Target, phosphohistidine phosphatase from Bartonella: MTSSPQNLIALMRHGEAVATAKTVKDFDRPLSEKGLLEAKEIGEILIQKNFRPSTVLCSPALRTRQMLGALHLDSNIKPEFVKLLYHGSGKDYVSVIISALPKSLPLLIIGHNPSISTAINKLCNSTEIELPRPLILGTANLALLEFSSIPVYQSTGFYDQLSGRGHLVSILKP

Starting minibinder, 79 residues: GPLKKMEYYLEKIKNGEVEDVEEFQEAVFRYMVYMMDNVLEQIEDEEDRIEFFEFMENFNEKLEELIEKYEEKQSSKSQ

A model of the two together, with the target as the first chain:
């Protein structure tokens, strides 16, 4: 199933963040001590699994940037910060992923619930996810999806050409 | 309204009135997806969209915390 690592898309939720406070804008909420530990642990798992993304798209929020930093990815990787991954819906996540497909794979997406979990459920083949129970990512969890083919760009909805075609390889947890 | 439904979910888990945690989590998840897909999409002003997202994120994190506490109590009862 993984004979072509080029067709991997990974979706990762950030670790636990500090609680909301009236004096801190949500955009600037950092990871908690627990969240930083979670990020370190999942980063070690990615090394053990030899997962090395070629393209990284990350929400620009502090907690997702901290998540990215804690992974200690190769310094040659230049992450892209995509505002729509901060406040977008699951549909927006899928659109962002489709727009990124001309770039090198594996692709890593770092973002937020519920939208990142929604995107996983939309992308996965229905036989890979037990219905009617949706997959819900926990903090610092990563869903690894494999696609047998990458759709060709068209002017009509990218969403429909990728949705339902992903094979869920694994869910990695810290 | 939508605020009443959020209060309902919070109170239900706080009061230990949840019989099936997985079903409860699925219901909450579907509700949150509904809000993101149907309410957020109708908000044009970016600052208002961000405020809405902040509210949903806060609700989700609070609920996850309460679910964790509920599951801990269930484990201690099975001694």
């Amino acid at each position: 199933m993984t004979s072509s690592p080029q067709n991997l898309i990974a979706l990762m939720r950030h670790g636990e963040a500090v609680a909301t406070a009236k004096t801190v804008k949500d955009f600037d909420r950092p990871l908690s001590e627990k969240g930083l530990l979670e990020a370190k642990e999942i980063g070690e798992i990615l090394i053990q699994k030899n997962f090395r993304p070629s393209t990284v798209l990350c929400s620009p929020a502090l907690r997702t940037r901290q998540m990215l930093g804690a992974l200690h990815l190769d310094s040659n990787i230049k992450p892209e910060f995509v505002k729509l991954l901060y406040h977008g819906s699951g549909k927006d996540y899928v659109s962002v992923i489709i727009s990124a497909l001309p770039k090198s794979l594996p692709l890593l997406i770092i973002g937020h619930n519920p939208s990142i979990s929604t995107a996983i459920n939309k992308l996965c083949n229905s036989t890979e996810i037990e219905l009617p129970r949706p997959l819900i990512l926990g903090t610092a969890n990563l869903a690894l999806l494999e696609f047998s083919s990458i759709p060709v760009y068209q002017s009509t909805g990218f969403y429909d050409q990728l949705s339902g075609r992903g094979h869920l390889v694994s869910i990695l947890k810290p | 309204g939508p605020l009443k439904k959020m209060e309902y979910y919070l109170e239900k888990i706080k009061n230990g009135e949840v019989e099936d945690v997985e079903e409860f989590q699925e219901a909450v998840f579907r509700y949150m997806v509904y809000m993101m897909d149907n309410v957020l999409e109708q908000i044009e002003d970016e600052e208002d969209r961000i405020e809405f997202f902040e509210f949903m994120e806060n609700f989700n994190e609070k609920l996850e915390e309460l679910i964790e506490k509920y599951e801990e109590k269930q484990s201690s009862k099975s001694q």

Binder helices 2 and 3 face the site. On the target, helix 2 meets S89, P114 to T118 and the loop from P132 to I136. Helix 3 meets Y86, H87, H112 and the arginines R13, R29 and R63.

All structures and effects here are model predictions, untested by experiment. Each trial is compared with the baseline, the best design so far.

## Trial 1

The swaps are E22R, R30K and E46K. Binder E22 and E46 form salt bridges with target R133 and K83, and binder R30 hydrogen-bonds to the target's P132 backbone. The predicted effect on affinity is strongly detrimental. No reliable pose emerges, plausibly because both charge reversals turn attraction into repulsion.

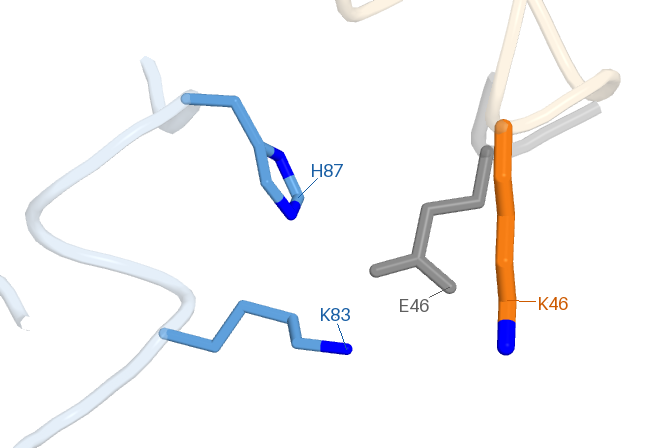
E46K near target K83 and H87, with the old side chain gray, the new one orange and target residues blue. The close-ups each come from a single predicted structure, whose polar contacts are dashed; the discussion ignores those that don't recur across predictions.

## Trial 2

Next come R49G, F53E and E54Y. Binder R49 grazes target H87 and D92, F53 rests against target Y86, H87 and H112, and E54 lies beside target D26. Against the baseline, predicted binding is greatly diminished. The pose is uncertain. Putting a charge among the target's rings may be costly, and glycine can loosen a helix.

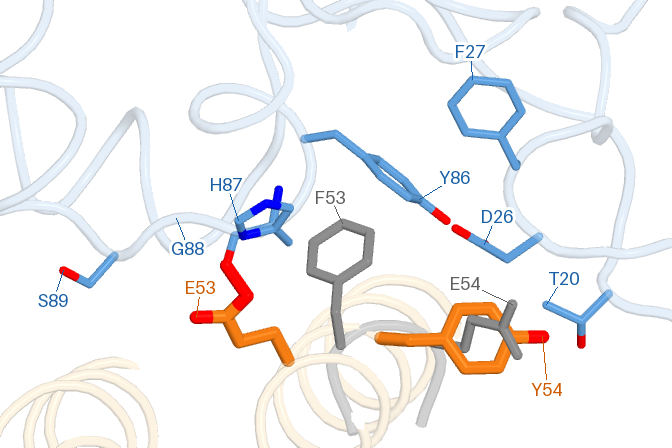
F53E and E54Y with target D26, Y86 and H87.

## Trial 3

This trial combines M36L, E57K and E61L. Binder M36 contacts target S89 and P114, while E57 and E61 pair with target R63 and R29. The swaps badly hurt modelled binding. The binder cannot be placed with confidence, probably because it loses acidic partners for these arginines and brings a lysine near them.

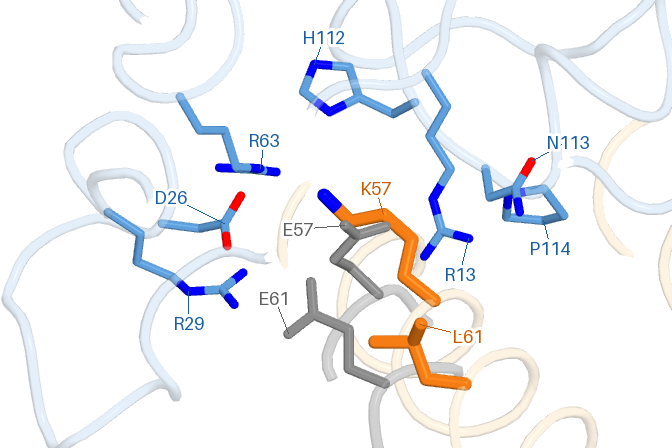
E57K and E61L with target R29 and R63.

## Trial 4

E22Q, M36V and E46D alter the binder's contacts with target R133, with S89 and P114, and with K83, respectively. The computed verdict is a large loss, with no dependable pose. Glutamine removes a charge, while valine and aspartate shorten their side chains, so both charge and reach may matter.

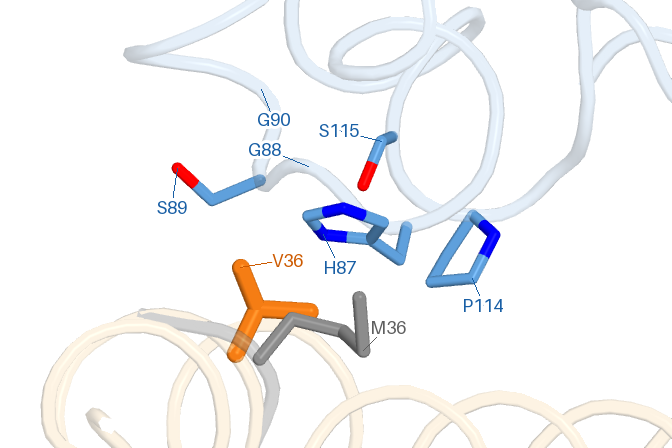
M36V near target S89 and P114, overlaid on the baseline pose.

## Trial 5

The swaps are E26K, F29D and M36H. Binder E26 pairs with target R133, F29 nestles among target P114, S117, T118, P134 and I136, and M36 meets target S89 and P114. The expected effect on affinity is detrimental, and the pose is unresolved. Aspartate probably suits this largely nonpolar patch poorly, and lysine may repel target R133.

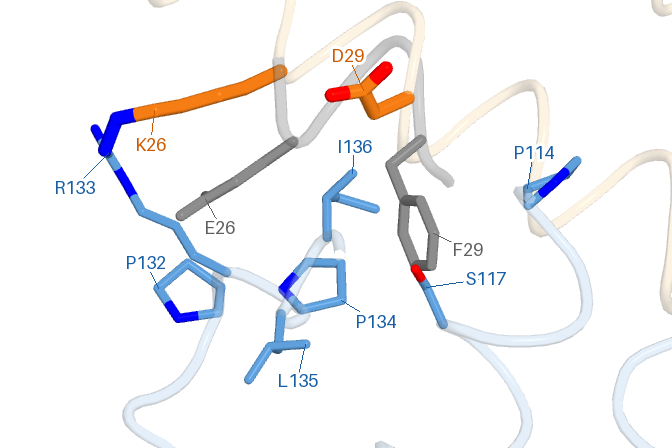
F29D and E26K with target P114, R133, P134 and I136.

## Trial 6

Here we make E26D, E46Y and R49E. Binder E26 and E46 pair with target R133 and K83, and R49 skims target H87 and D92. Predicted binding falls far below the baseline, without a convincing pose. Aspartate may be too short for its salt bridge, and tyrosine cannot form one.

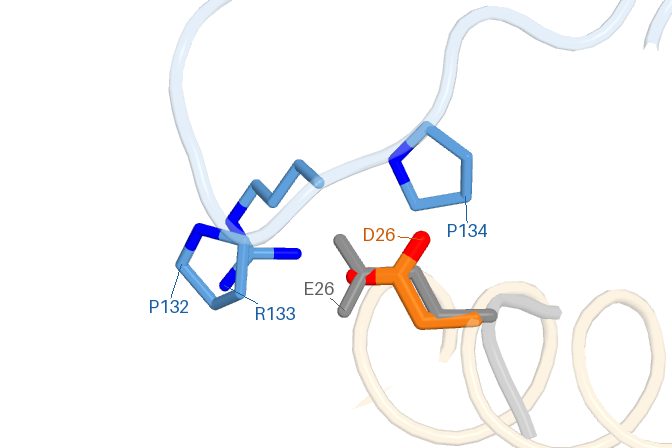
E26D beside target R133 and P134, overlaid on the baseline pose.

## Trial 7

L40F, E41N and R49S all lie by the target's H87 to D92 stretch. Binder L40 and R49 touch it lightly, and E41 hydrogen-bonds to target S89. The combination severely hurts predicted binding. No trustworthy pose results. Phenylalanine might crowd the loop, but the contacts offer no clear explanation.

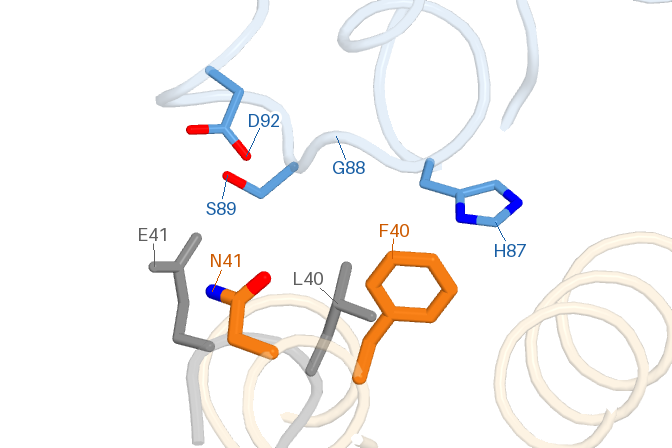
L40F and E41N near target H87, S89 and D92.

## Trial 8

The swaps are Q25N, M32F and E46L. Binder Q25 brushes target I136, M32 leans on target P114, and E46 pairs with target K83. The modelled verdict is a heavy loss, and the binder's placement is unclear. A rigid ring may fit worse than flexible methionine, and leucine gives up the salt bridge.

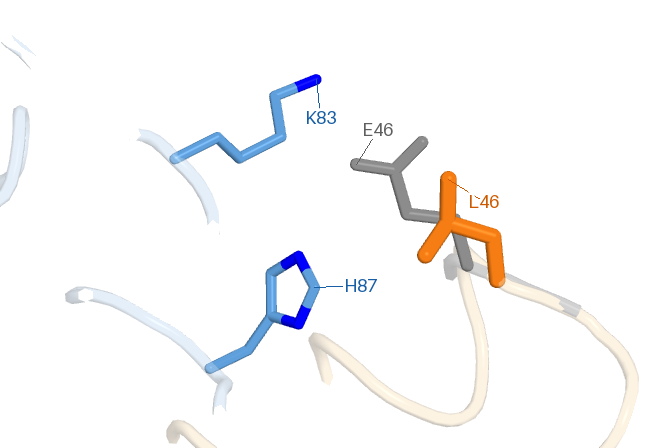
E46L near target K83 and H87, overlaid on the baseline pose.

## Trial 9

Now consider M36N, E61V and E64P. Binder M36 touches target S89 and P114, and E61 and E64 pair with target R29 and R13. The predicted effect on affinity is sharply detrimental. No firm pose appears, perhaps because both salt bridges are forfeited and proline disrupts helix 3.

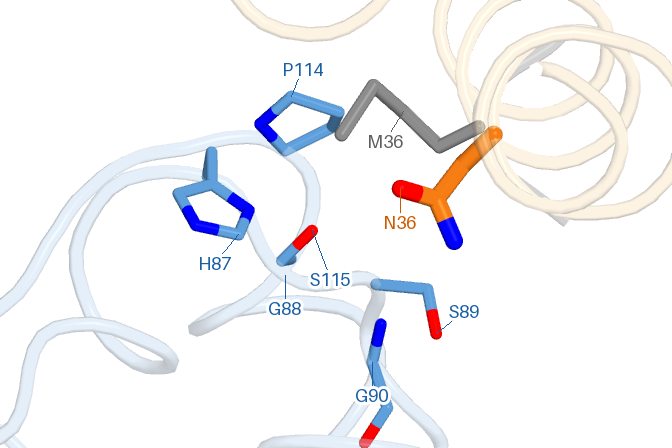
M36N near target S89 and P114, overlaid on the baseline pose.

## Trial 10

The swaps are D48E, N60D and K69E. Binder N60 only just reaches target R13 and N113, while D48 and K69 make no lasting contact. Against the baseline, predicted binding improves, and all three swaps carry forward.

Binder D60 forms a salt bridge with target R13, and E48 and E69 stay out of contact. Binder E57 also gains a hydrogen bond to target H14, and L40 settles against target S89. An extra acid beside the arginine is the likeliest reason, though it is not tested alone.

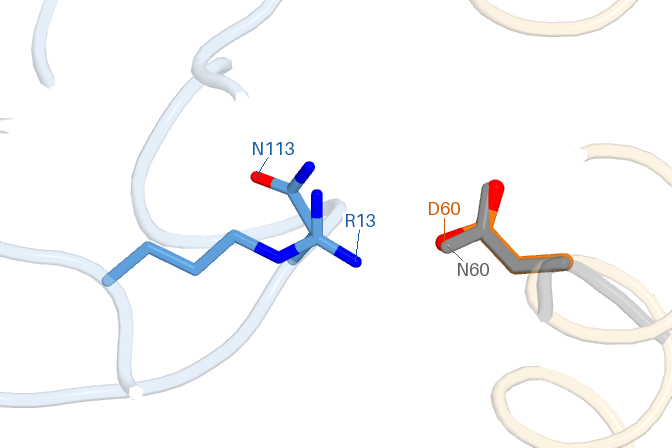
N60D with target R13 and N113.

## Trial 11

This trial makes F29I, V33N and I50Q. Binder F29 contacts target S117, P134 and I136, V33 meets target T118, and I50 meets target Y86 and H87. The swaps greatly hurt computed binding, leaving the pose in doubt. A smaller side chain at 29 and polar amides at 33 and 50 probably weaken nonpolar packing.

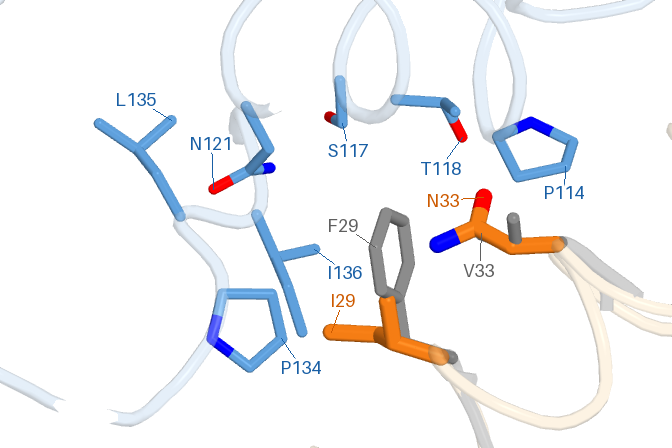
F29I and V33N near target T118, P134 and I136, overlaid on the baseline pose.

## Trial 12

Next are A27K, M36Q and N58Q. Binder A27 has no stable contact, M36 rests on target S89, and N58 on target T20. The predicted verdict is a large gain, and this design becomes the baseline.

Binder Q36 keeps the S89 contact and hydrogen-bonds to target S115, T118 and the G90 backbone. Binder Q58 keeps T20 and adds a hydrogen bond to target D26, while K27 stays out of contact. Elsewhere, binder E54 gains a hydrogen bond to target Y86, and E57 loses a salt bridge to target R29.

Glutamine at 36 may supply a mix of reach and polarity that leucine, valine, histidine and asparagine lack. Each was tried alongside other swaps, so this remains an inference.

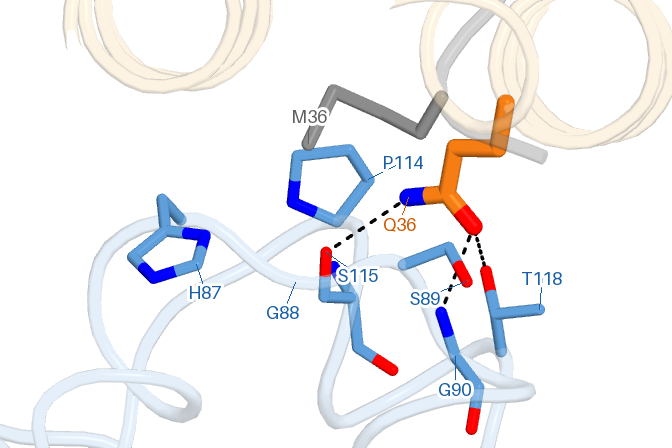
M36Q with target S89, G90, S115 and T118.

## Trial 13

The swaps are K14E, R30L and I50V. Binder K14 makes no lasting contact, R30 now only skirts target P132 to P134, and I50 touches target Y86 and H87. The expected effect on affinity is detrimental.

Binder L30 meets target P134 and E14 stays out of contact, but V50 keeps only target H87. Hydrogen bonds from binder Q36 to target T118 and from binder E41 to target S89 disappear. Thinner packing at 50 may contribute.

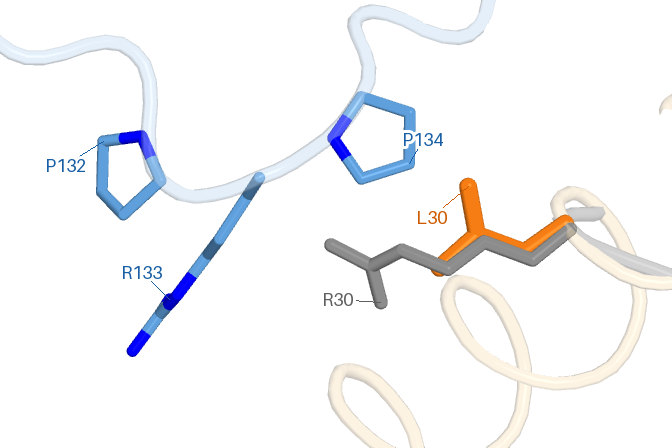
R30L beside target P132, R133 and P134.

## Trial 14

R30L returns, with L40G and E41P. Binder R30 grazes target P132 to P134, L40 touches target S89, and E41 hydrogen-bonds to S89 and contacts target K91. Against the baseline, modelled binding improves, so these swaps are kept.

None of the new residues holds a steady contact. Binder Q25, D37 and F53 gain packing with target I136, K91 and S89, respectively. Binder Q36 loses its hydrogen bonds to target G90 and T118, and R49 its bond to target H87. Glycine and proline may reshape the end of helix 2, but the contacts do not clearly explain the gain. R30L appears in both a loss and a gain, so its own effect is unknown.

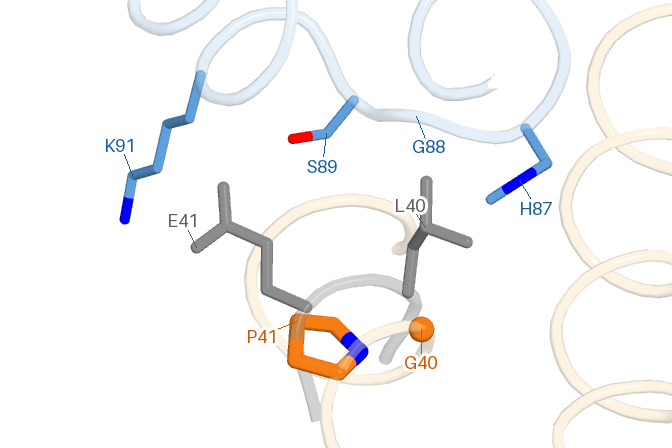
E41P and L40G near target S89 and K91.

## Trial 15

The swaps are E26D, E54K and E64R. Binder E26 and E64 pair with target R133 and R13, and E54 hydrogen-bonds to target Y86 near target D26. Together the swaps badly hurt predicted binding.

The binder adopts a different pose. Its D26 now lies by the target's D26 and hydrogen-bonds to target H87, its K54 has no steady partner, and its R64 moves to target H87, G88 and S89. Losing the arginine pairings probably undermines the original orientation.

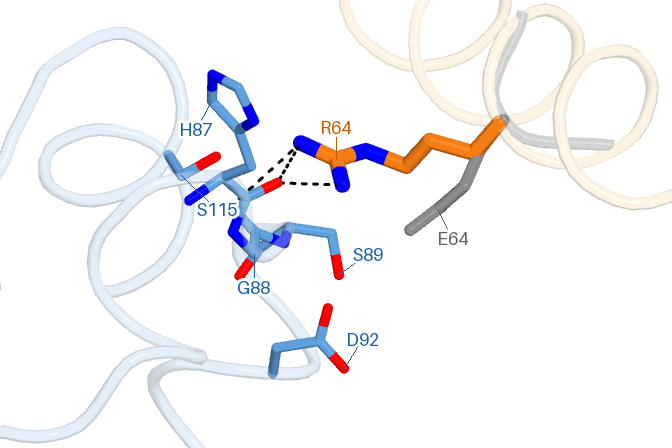
E64R with target H87, G88 and S89, the old binder overlaid on the new pose.

## What the target wants

The best design comes from trial 14, with a confidently modelled interface and far better predicted binding than the start. It carries A27K, R30L, M36Q, L40G, E41P, D48E, N58Q, N60D and K69E.

Final sequence: GPLKKMEYYLEKIKNGEVEDVEEFQEKVFLYMVYMQDNVGPQIEDEEERIEFFEFMEQFDEKLEELIEEYEEKQSSKSQ

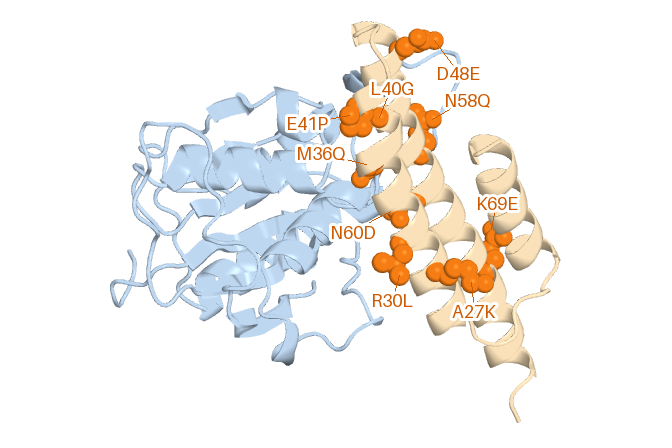
The final complex, with the target pale blue, the binder pale orange and side chains changed from the start as orange spheres.

No swap is tested alone, so these lessons are provisional. The predictions favor acids facing the target's arginines: binder E22 and E26 at R133, E57 at R63, E61 at R29, and D60 and E64 at R13. Binder D37 likewise pairs with target K122.

They also favor nonpolar packing, with binder F29, M32 and V33 over the target's patch of P114, T118, P134 and I136, and binder I50 and F53 against target H87. Glutamine appears to suit binder positions 36 and 58, reaching target S115 and D26.

The models argue against reversing, neutralizing or shortening the acids that face arginines, and against smaller or polar side chains at the nonpolar positions. Glycine and proline appear tolerated at the end of helix 2, but are best avoided within helix 3.